# Fitting a nanobody to a MaoC-like dehydratase domain

The target is the N-terminal MaoC-like dehydratase domain of a protein from Azospirillum.

Target sequence: MHLFDTLREGAAFGAQELHLSDALMERWTSLYPDDPPDGRMPAGMIAVASMRAYSSLVVPRPPGNIHGSQRYEMLRRPVVGERLTTRIACAGKELKRDRRWVHFDTETVGEDGTPCFRGRMTILWAA

The site is mostly helical. It offers hydrophobic side chains, including Leu24, Trp28, Leu31, Val48 and Met51, alongside the positively charged Arg27 and Arg52. Nearby loops add Tyr32 and Arg61, and strands add Leu18 and His67.

The binder is a nanobody of 113 residues, whose framework carries the loops CDR1, CDR2 and CDR3. Residues are numbered sequentially along each chain, without an antibody numbering scheme.

Starting nanobody: DVQLVESGGGLVQPGGSLRLSCAASESISNIFFLAWYRQGPGEQRELVAVIITEDIIRYADSVKGRFTISRDNAKNMVYLLMSNLRPEDTAVYYCNRARPGPWGQGTQVTVSS

The predicted pose of the binder on its target:
């Protein structure tokens, strides 16, 4: 269980892969028709891929965590067909007015290892 | 291809509750979309709910506030908790990767008044 007291800056939680296949793009478009790929990773999918890495890799978590904020830096927008790898690490934690805030950094890279985008998540930690 | 097997259907009175289960034959950790569909008598199969993560979920308007989809990647399970059931919810329910097939046998839910 990843508790506030045991989380440490620099802790790594592994990597998750995502293939930007034509089938995935088709399903994304059917669900989010206002966010088409246009040959590139859909804008909304950038945030979703980062959240998916958090949800899958930072486990187990206490119930009741609340997402506070998320920011992304684009370096290169991925293209359809690419295989991406997202890594996530704890970037720090803060105790403010009895609220437990945890920060995570994500980095998503292409097959060549070149960074595509980076993210920072801030989450209110329940325990 | 991952085999998805539905269960938990049954006969229930209007206003009742039921939890459907979907057991996967392999790991679902790398499956991006997981979904429940349903097909009522004489109707086309329709999307009920889609889940990517515990925080990224879509529901059909007809079930919002009454149904809850969840996924447990560690147990390779997808669930649909149905509350305040209505006769219109009577259908065969299918679990799928949010794609047009292949479909399992489904699980029958009958809401009888």
């Amino acid at each position: 269980m990843h508790l506030f007291d045991t989380l440490r800056e620099g802790a790594a939680f592994g990597a998750q892969e995502l293939h930007l296949s034509d089938a995935l793009m088709e399903r994304w478009t059917s669900l989010y028709p206002d966010d088409p790929p246009d040959g590139r990773m859909p804008a909304g999918m950038i945030a979703v891929a980062s959240m998916r890495a958090y949800s899958s890799l930072v486990v187990p978590r206490p119930p009741g965590n609340i997402h506070g904020s998320q920011r992304y830096e684009m370096l290169r927008r991925p293209v359809v067909g690419e295989r991406l790898t997202t890594r996530i690490a704890c970037a720090g934690k803060e105790l403010k007015r009895d609220r437990r805030w945890v920060h995570f950094d994500t980095e998503t890279v292409g097959e060549d290892g070149t960074p595509c985008f980076r993210g920072r998540m801030t989450i209110l930690w329940a325990a | 291809d991952v085999q998805l097997v539905e269960s938990g259907g049954g006969l229930v009175q209007p206003g009742g509750s039921l939890r459907l289960s979907c057991a996967a034959s392999e790991s679902i950790s790398n499956i991006f979309f997981l979904a429940w569909y349903r097909q009522g008598p004489g109707e086309q199969r329709e999307l009920v709910a889609v889940i990517i993560t515990e925080d990224i979920i879509r529901y059909a308007d007809s079930v919002k506030g009454r149904f809850t989809i969840s996924r447990d990647n560690a147990k390779n399970m997808v669930y649909l908790l149905m509350s305040n059931l209505r006769p219109e919810d009577t259908a065969v329910y299918y679990c799928n990767r949010a794609r047009p097939g292949p479909w399992g046998q489904g699980t029958q839910v009958t809401v009888s008044s």

Every structure and outcome here is computed, with nothing measured in a laboratory. Each variant is made from the best design so far, called the baseline, and compared with it. Mutations are always in the binder.

## CDR1 and the helical face

How is the favourability of binding affected by F32Y in CDR1?

Prediction: It goes down sharply. Binder Phe32 rests against target Leu18, Leu24, Trp28, Val48 and Arg52. Tyrosine adds only a hydroxyl, yet the variant has no reliably modelled position on the target. A polar group may be hard to accommodate in such greasy surroundings.

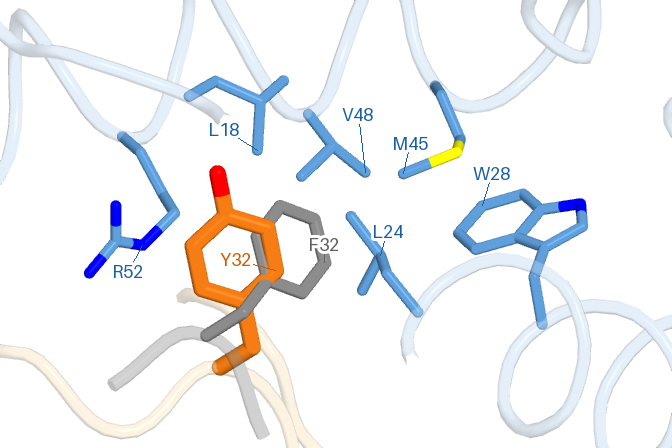
F32Y is shown with the old side chain in gray, the new one in orange, and target residues including Leu24, Trp28 and Arg52 in blue. These views use one predicted model apiece and draw its polar contacts as dashes; only those that persist from model to model count as bonds in the text.

In what direction, if any, does F33L in CDR1 move binding?

Prediction: Steeply downward. The ring of binder Phe33 lies against target Leu24, Arg27, Trp28 and Leu31. With leucine, the arrangement of the complex becomes uncertain, which suggests that hydrophobic character alone cannot replace the flat ring.

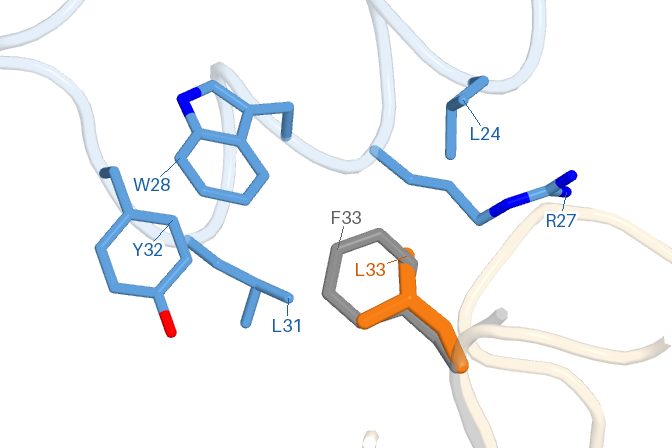
F33L is overlaid on the earlier design's pose, beside target Leu24, Arg27, Trp28 and Leu31.

Does F32I in CDR1 give the target a stronger partner than the baseline?

Prediction: Yes, a stronger one. Of the old ring's contacts, isoleucine keeps only target Arg52, and binder Asn30 loses its backbone hydrogen bond to that residue. In exchange, binder Leu47 and Ala98 reach target Leu31, and binder Thr53 reaches target Met51. The smaller side chain may let the rest of the nanobody settle closer. F32I joins the baseline.

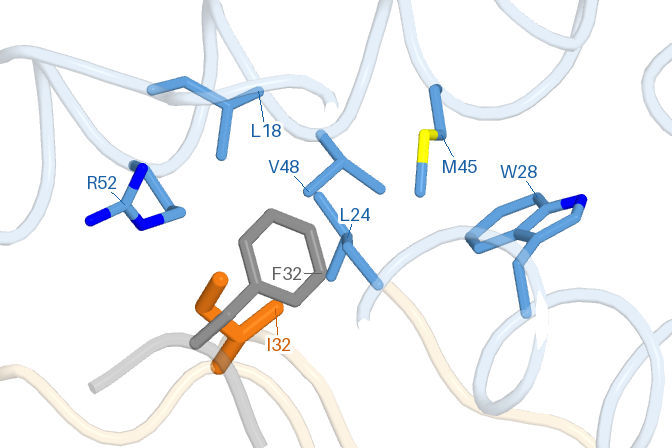
F32I is shown among target Leu18, Leu24, Trp28, Val48 and Arg52.

## Around target Leu31, Met51 and Arg27

How does A98W in CDR3 affect the favourability of binding?

Prediction: It falls a long way. Binder Ala98 meets target Leu31 with a side chain that is just a methyl group. Tryptophan yields no dependable model of the complex, perhaps because its double ring needs more room than this spot allows.

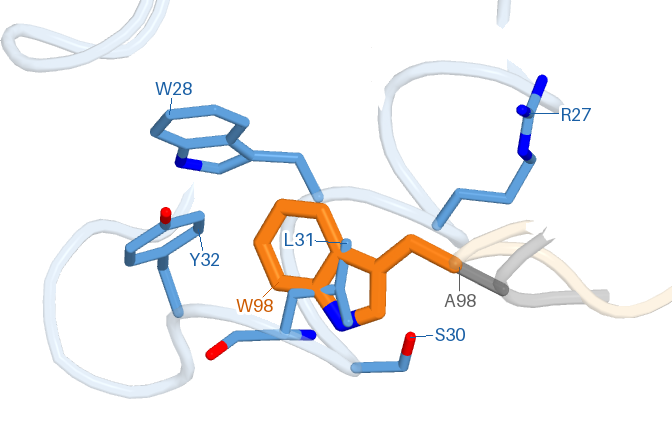
A98W is overlaid on the earlier design's pose, near target Arg27, Ser30 and Leu31.

Which way, if any, does T53A in CDR2 move binding?

Prediction: Far downward. Binder Thr53 sits against target Met51, whereas alanine only grazes target Met51, Arg52 and Ser55. A hydrogen bond appears between binder Asp55 and target His67, but it apparently cannot make up for the looser packing.

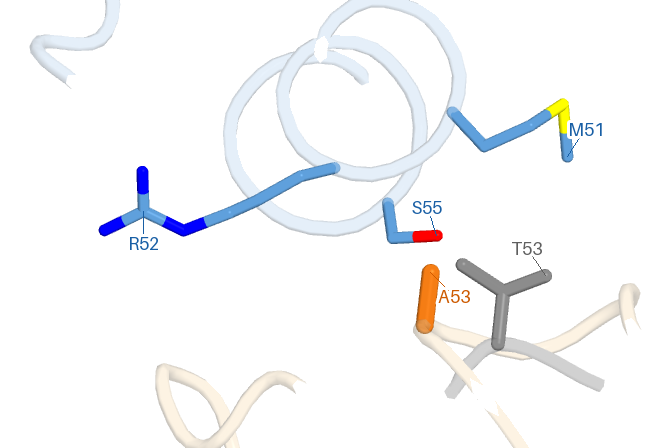
T53A is shown with target Met51, Arg52 and Ser55.

Does F33W in CDR1 make the nanobody a stronger partner?

Prediction: No, a much weaker one. Tryptophan keeps an aromatic surface where binder Phe33 meets target Leu24, Arg27, Trp28 and Leu31, but the variant cannot be placed with confidence. The larger ring system is probably a poor fit.

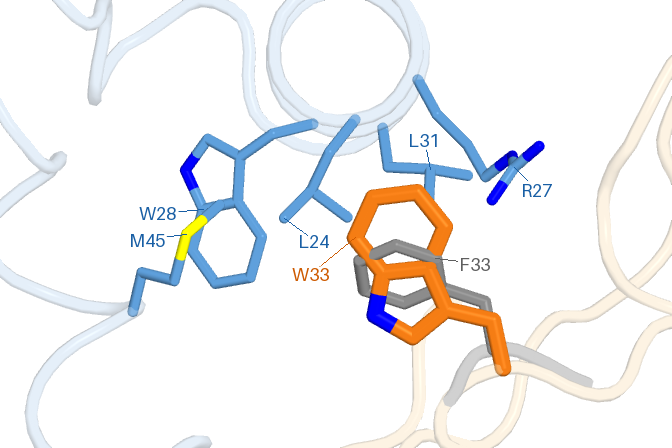
F33W is shown among target Leu24, Arg27, Trp28, Leu31 and Met45.

What happens to the favourability of binding with F33V in CDR1?

Prediction: It drops greatly, and no trustworthy bound arrangement emerges. Valine is short and branches next to the backbone, so it probably cannot span the target surface from Leu24 to Leu31 as phenylalanine does.

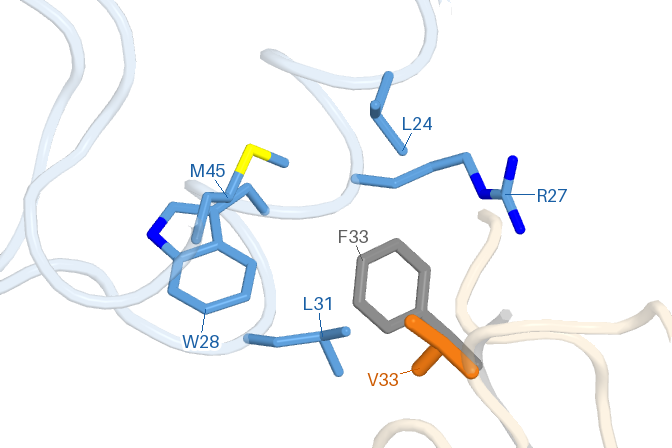
F33V is overlaid on the earlier design's pose, facing target Leu24, Arg27, Trp28 and Leu31.

In what direction, if any, does R99S in CDR3 shift binding?

Prediction: Upward. Binder Arg99 holds a positive charge close to that of target Arg27, while the small, neutral serine only brushes it. Relief of repulsion is a likely explanation. Binder Ala98 also gains contact with target Arg27, and binder Glu54 gains a hydrogen bond to target Ser55. The baseline now carries F32I+R99S.

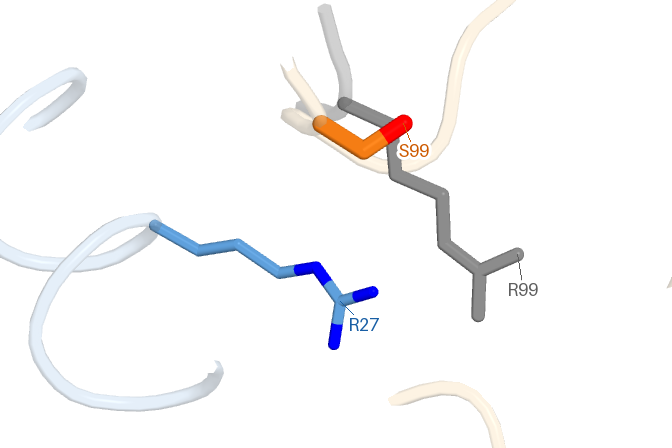
R99S is shown beside target Arg27.

Does the target get a stronger partner from F33G in CDR1?

Prediction: No, a far weaker one. Glycine removes the whole side chain that covers target Leu24, Arg27, Trp28 and Leu31, and the nanobody's placement becomes unclear. An empty space and a more flexible backbone could both contribute.

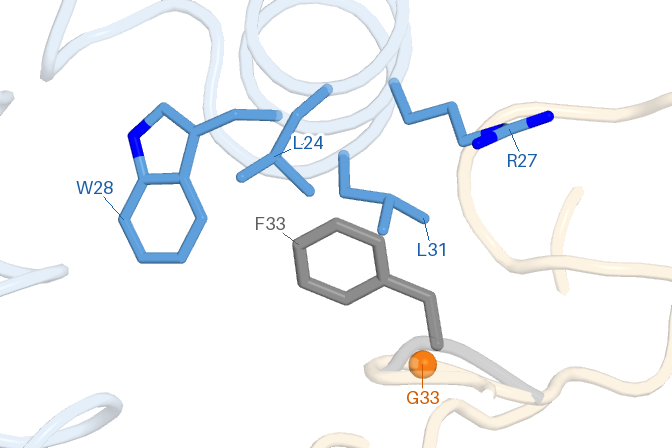
F33G is overlaid on the earlier design's pose, with target Leu24, Arg27, Trp28 and Leu31.

## The surface formed by CDR2 and CDR1

How is the favourability of binding affected by E54G in CDR2?

Prediction: It goes down. Binder Glu54 forms a salt bridge with target Arg61 and a hydrogen bond with target Ser55, while glycine makes no lasting contact. Binder Thr53 also parts from target Ser55, although binder Ile52 gains target Tyr32. The lost polar interactions plausibly account for the decline.

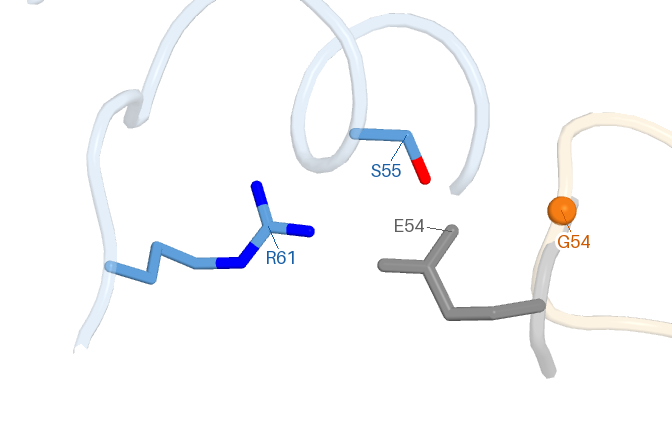
E54G is shown with target Ser55 and Arg61.

Which way, if any, does I32V in CDR1 move binding?

Prediction: Downward. In the current baseline, binder Ile32 touches target Leu24 and Arg52, and valine touches the same residues. The contacts therefore do not explain the result, though a side chain one carbon smaller may fill the space less well.

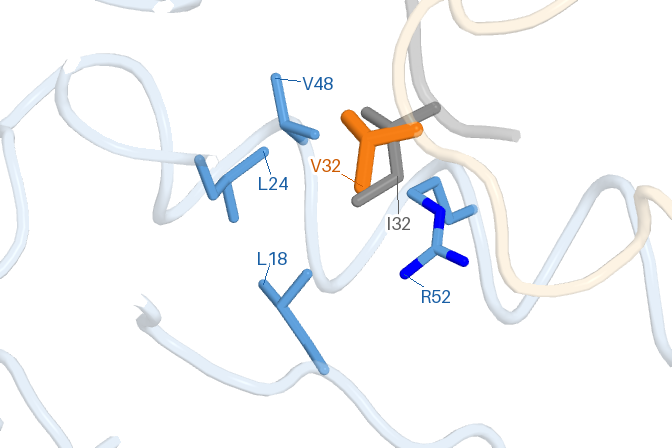
I32V is shown among target Leu18, Leu24, Val48 and Arg52.

Does I52L in CDR2 give the target a stronger partner?

Prediction: No, a much weaker one. Binder Ile52 leans on target Val48, and so does leucine, leaving the loss unexplained by contacts. The side chains are equal in size but branch at different points, so shape may matter here.

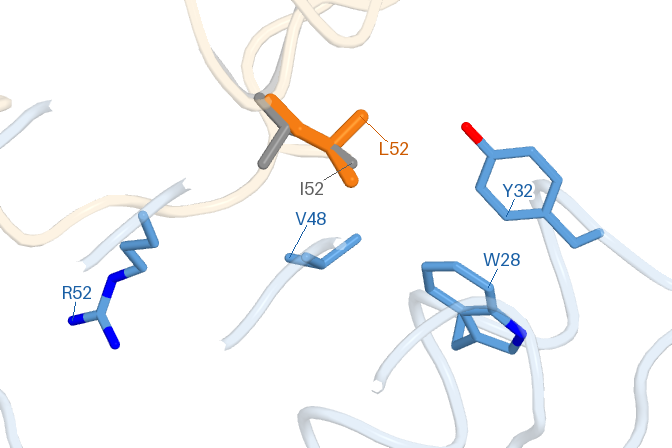
I52L is shown with target Trp28, Tyr32, Val48 and Arg52.

How does the favourability of binding respond to F33Y in CDR1?

Prediction: It falls sharply. Tyrosine retains the ring that meets target Leu24, Arg27, Trp28 and Leu31, yet gives no convincing complex. Its hydroxyl may lack room or a hydrogen-bond partner. Since smaller and larger replacements also fare badly, this patch seems closely matched to phenylalanine.

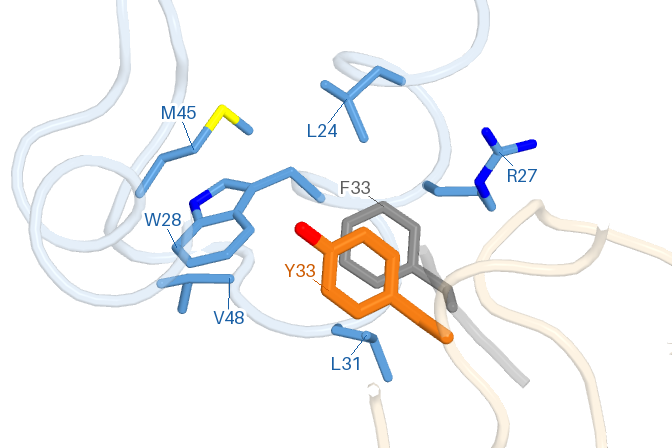
F33Y is shown among target Leu24, Arg27, Trp28, Leu31, Met45 and Val48.

In what direction, if any, does R58S in CDR2 move binding?

Prediction: It stays about where it is. Binder Arg58 donates a hydrogen bond to the backbone of target Leu31 and lies against target Tyr32. Serine instead forms a hydrogen bond with that tyrosine, which may be a roughly even trade. The baseline keeps arginine.

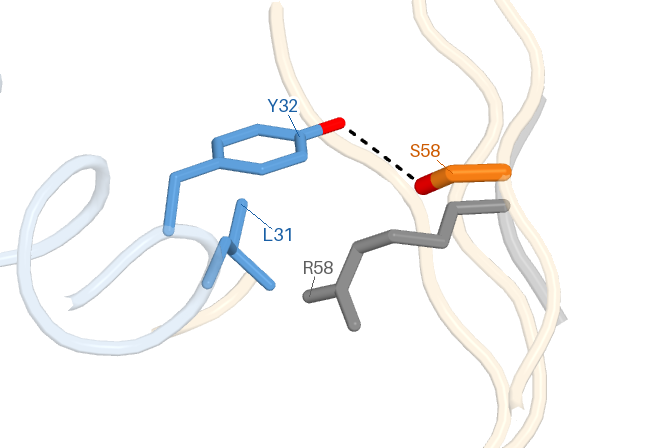
R58S is shown beside target Leu31 and Tyr32.

## CDR3 and its neighbours on the helical face

Does A98E in CDR3 make a stronger partner than the baseline?

Prediction: No, a far weaker one. Binder Ala98 touches target Arg27 and Leu31. Glutamate keeps the arginine contact and adds a backbone hydrogen bond there, but loses the leucine. Binder Tyr37 also gains a hydrogen bond to target Arg27, and binder Arg97 no longer crowds that charge. These apparent gains do not rescue the variant; as with tryptophan, the position seems to prefer something small and nonpolar.

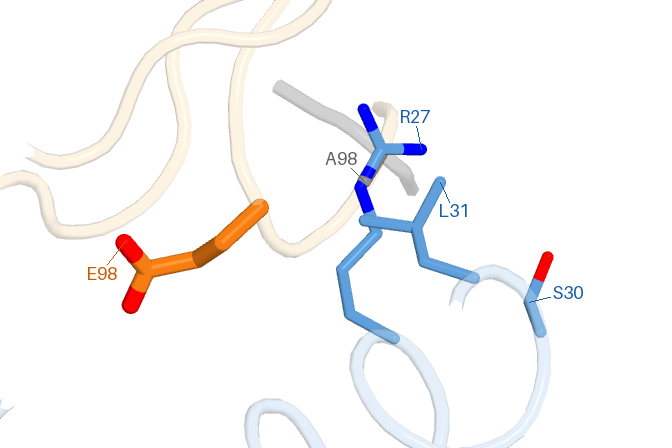
A98E is shown with target Arg27, Ser30 and Leu31.

How is the favourability of binding affected by V50K in CDR2?

Prediction: It drops steeply. Binder Val50 makes a hydrophobic contact with target Leu31, and with lysine the modelled docking is unreliable. Burying a long, charged side chain against leucine is probably costly.

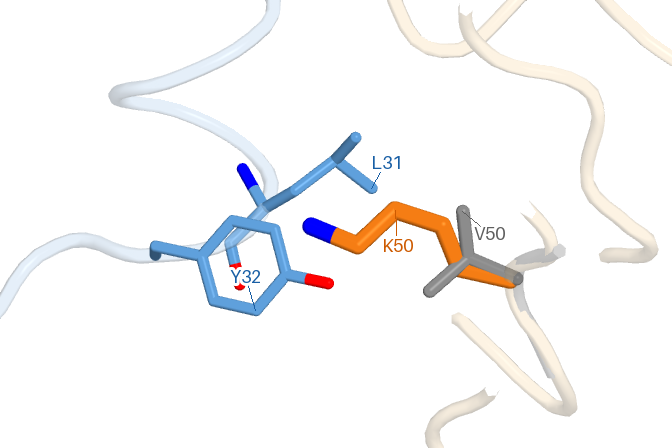
V50K is overlaid on the earlier design's pose, beside target Leu31 and Tyr32.

Which way, if any, does R97F in CDR3 shift binding?

Prediction: Far downward. Binder Arg97 sits near the like charge of target Arg27. Phenylalanine removes that pairing but hardly reaches the target arginine, and binder Ala98 loses its own contact with it. Binder Arg97 may help shape the loop in a way that outweighs any repulsion.

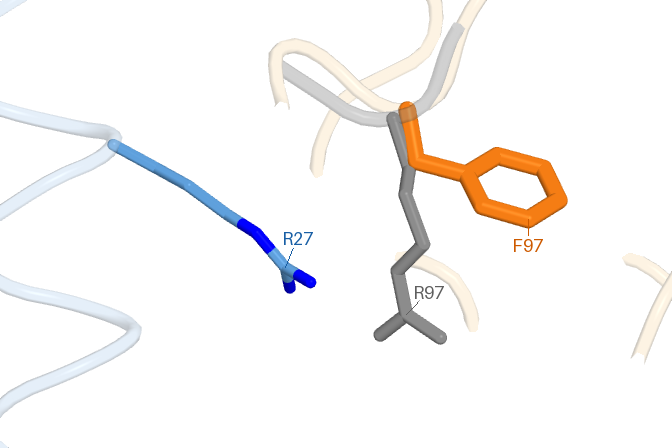
R97F is shown beside target Arg27.

Does P100I in CDR3 give the target a stronger partner?

Prediction: No, a much weaker one. Binder Pro100 only skims target Glu26, whereas isoleucine rests against target Arg27. That added packing does not explain a loss. Proline restricts the backbone, so it may hold CDR3 in a useful conformation.

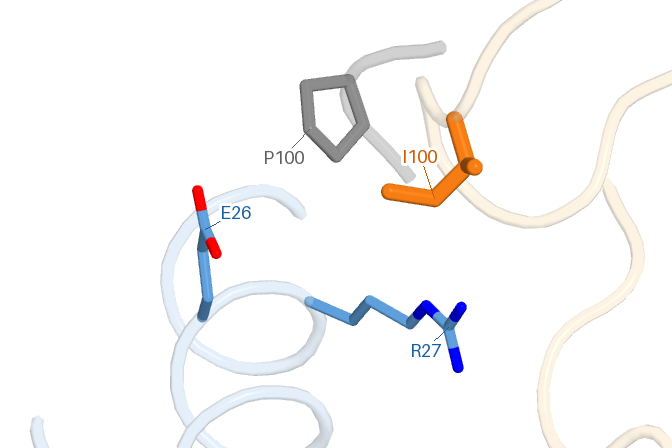
P100I is shown with target Glu26 and Arg27.

What does I32S in CDR1 do to the favourability of binding?

Prediction: It goes down greatly. Binder Ile32 contacts target Leu24 and Arg52; serine keeps the arginine and forms a hydrogen bond to it, but loses the leucine. Binder Thr53 and Glu54 both lose their hold on target Ser55. Meanwhile, binder Ile52 gains target Tyr32, and target Arg27 gains a backbone hydrogen bond with binder Ala98 and is no longer close to binder Arg97. As with valine, too little hydrophobic bulk may be the trouble.

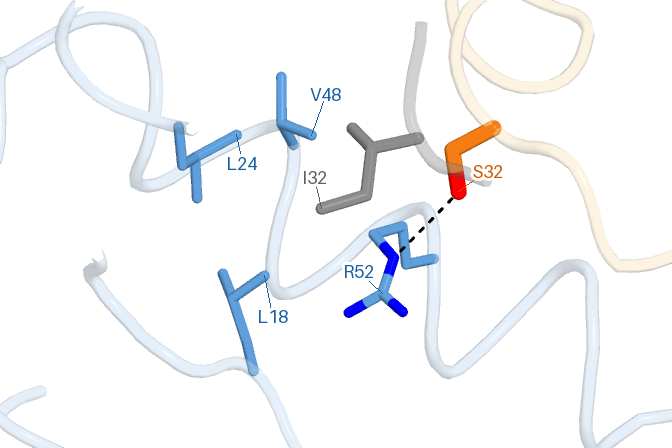
I32S is shown among target Leu18, Leu24, Val48 and Arg52.

## The whole complex

The best design overall is F32I+R99S. It is predicted to bind far better than the starting nanobody, and its interface is modelled with confidence.

Final nanobody: DVQLVESGGGLVQPGGSLRLSCAASESISNIIFLAWYRQGPGEQRELVAVIITEDIIRYADSVKGRFTISRDNAKNMVYLLMSNLRPEDTAVYYCNRASPGPWGQGTQVTVSS

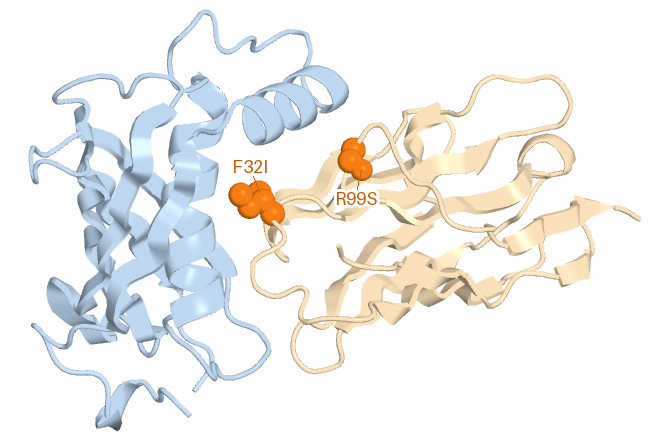
The final complex is shown with the target in pale blue, the binder in pale orange, and the side chains changed by F32I+R99S as orange spheres.

## What this target wants from a binder

The predictions favour a closely fitted hydrophobic centre. Binder Phe33 covers target Leu24, Arg27, Trp28 and Leu31, and none of the replacements tried is tolerated. At binder position 32, isoleucine does best, ahead of both the aromatic rings and the smaller side chains. Binder Leu47 in the framework, Val50 and a small Ala98 gather around target Leu31, while binder Ile52 and Ile56 meet target Val48.

At the edges, the predictions favour threonine at binder position 53, a glutamate at 54 to pair with target Arg61 and Ser55, and a small neutral residue at binder position 99, near target Arg27. Binder Arg97 and Pro100 are best kept despite their unpromising contacts, while binder position 58 accepts either arginine or serine.

The changes to avoid in the binder are bulky or charged replacements at positions 50 and 98, hydroxyl-bearing residues at 32 and 33, and even the modest switch to leucine at 52. An extra hydrogen bond is not enough reason to keep a mutation, since several variants gain one while losing packing and are predicted to bind far more weakly.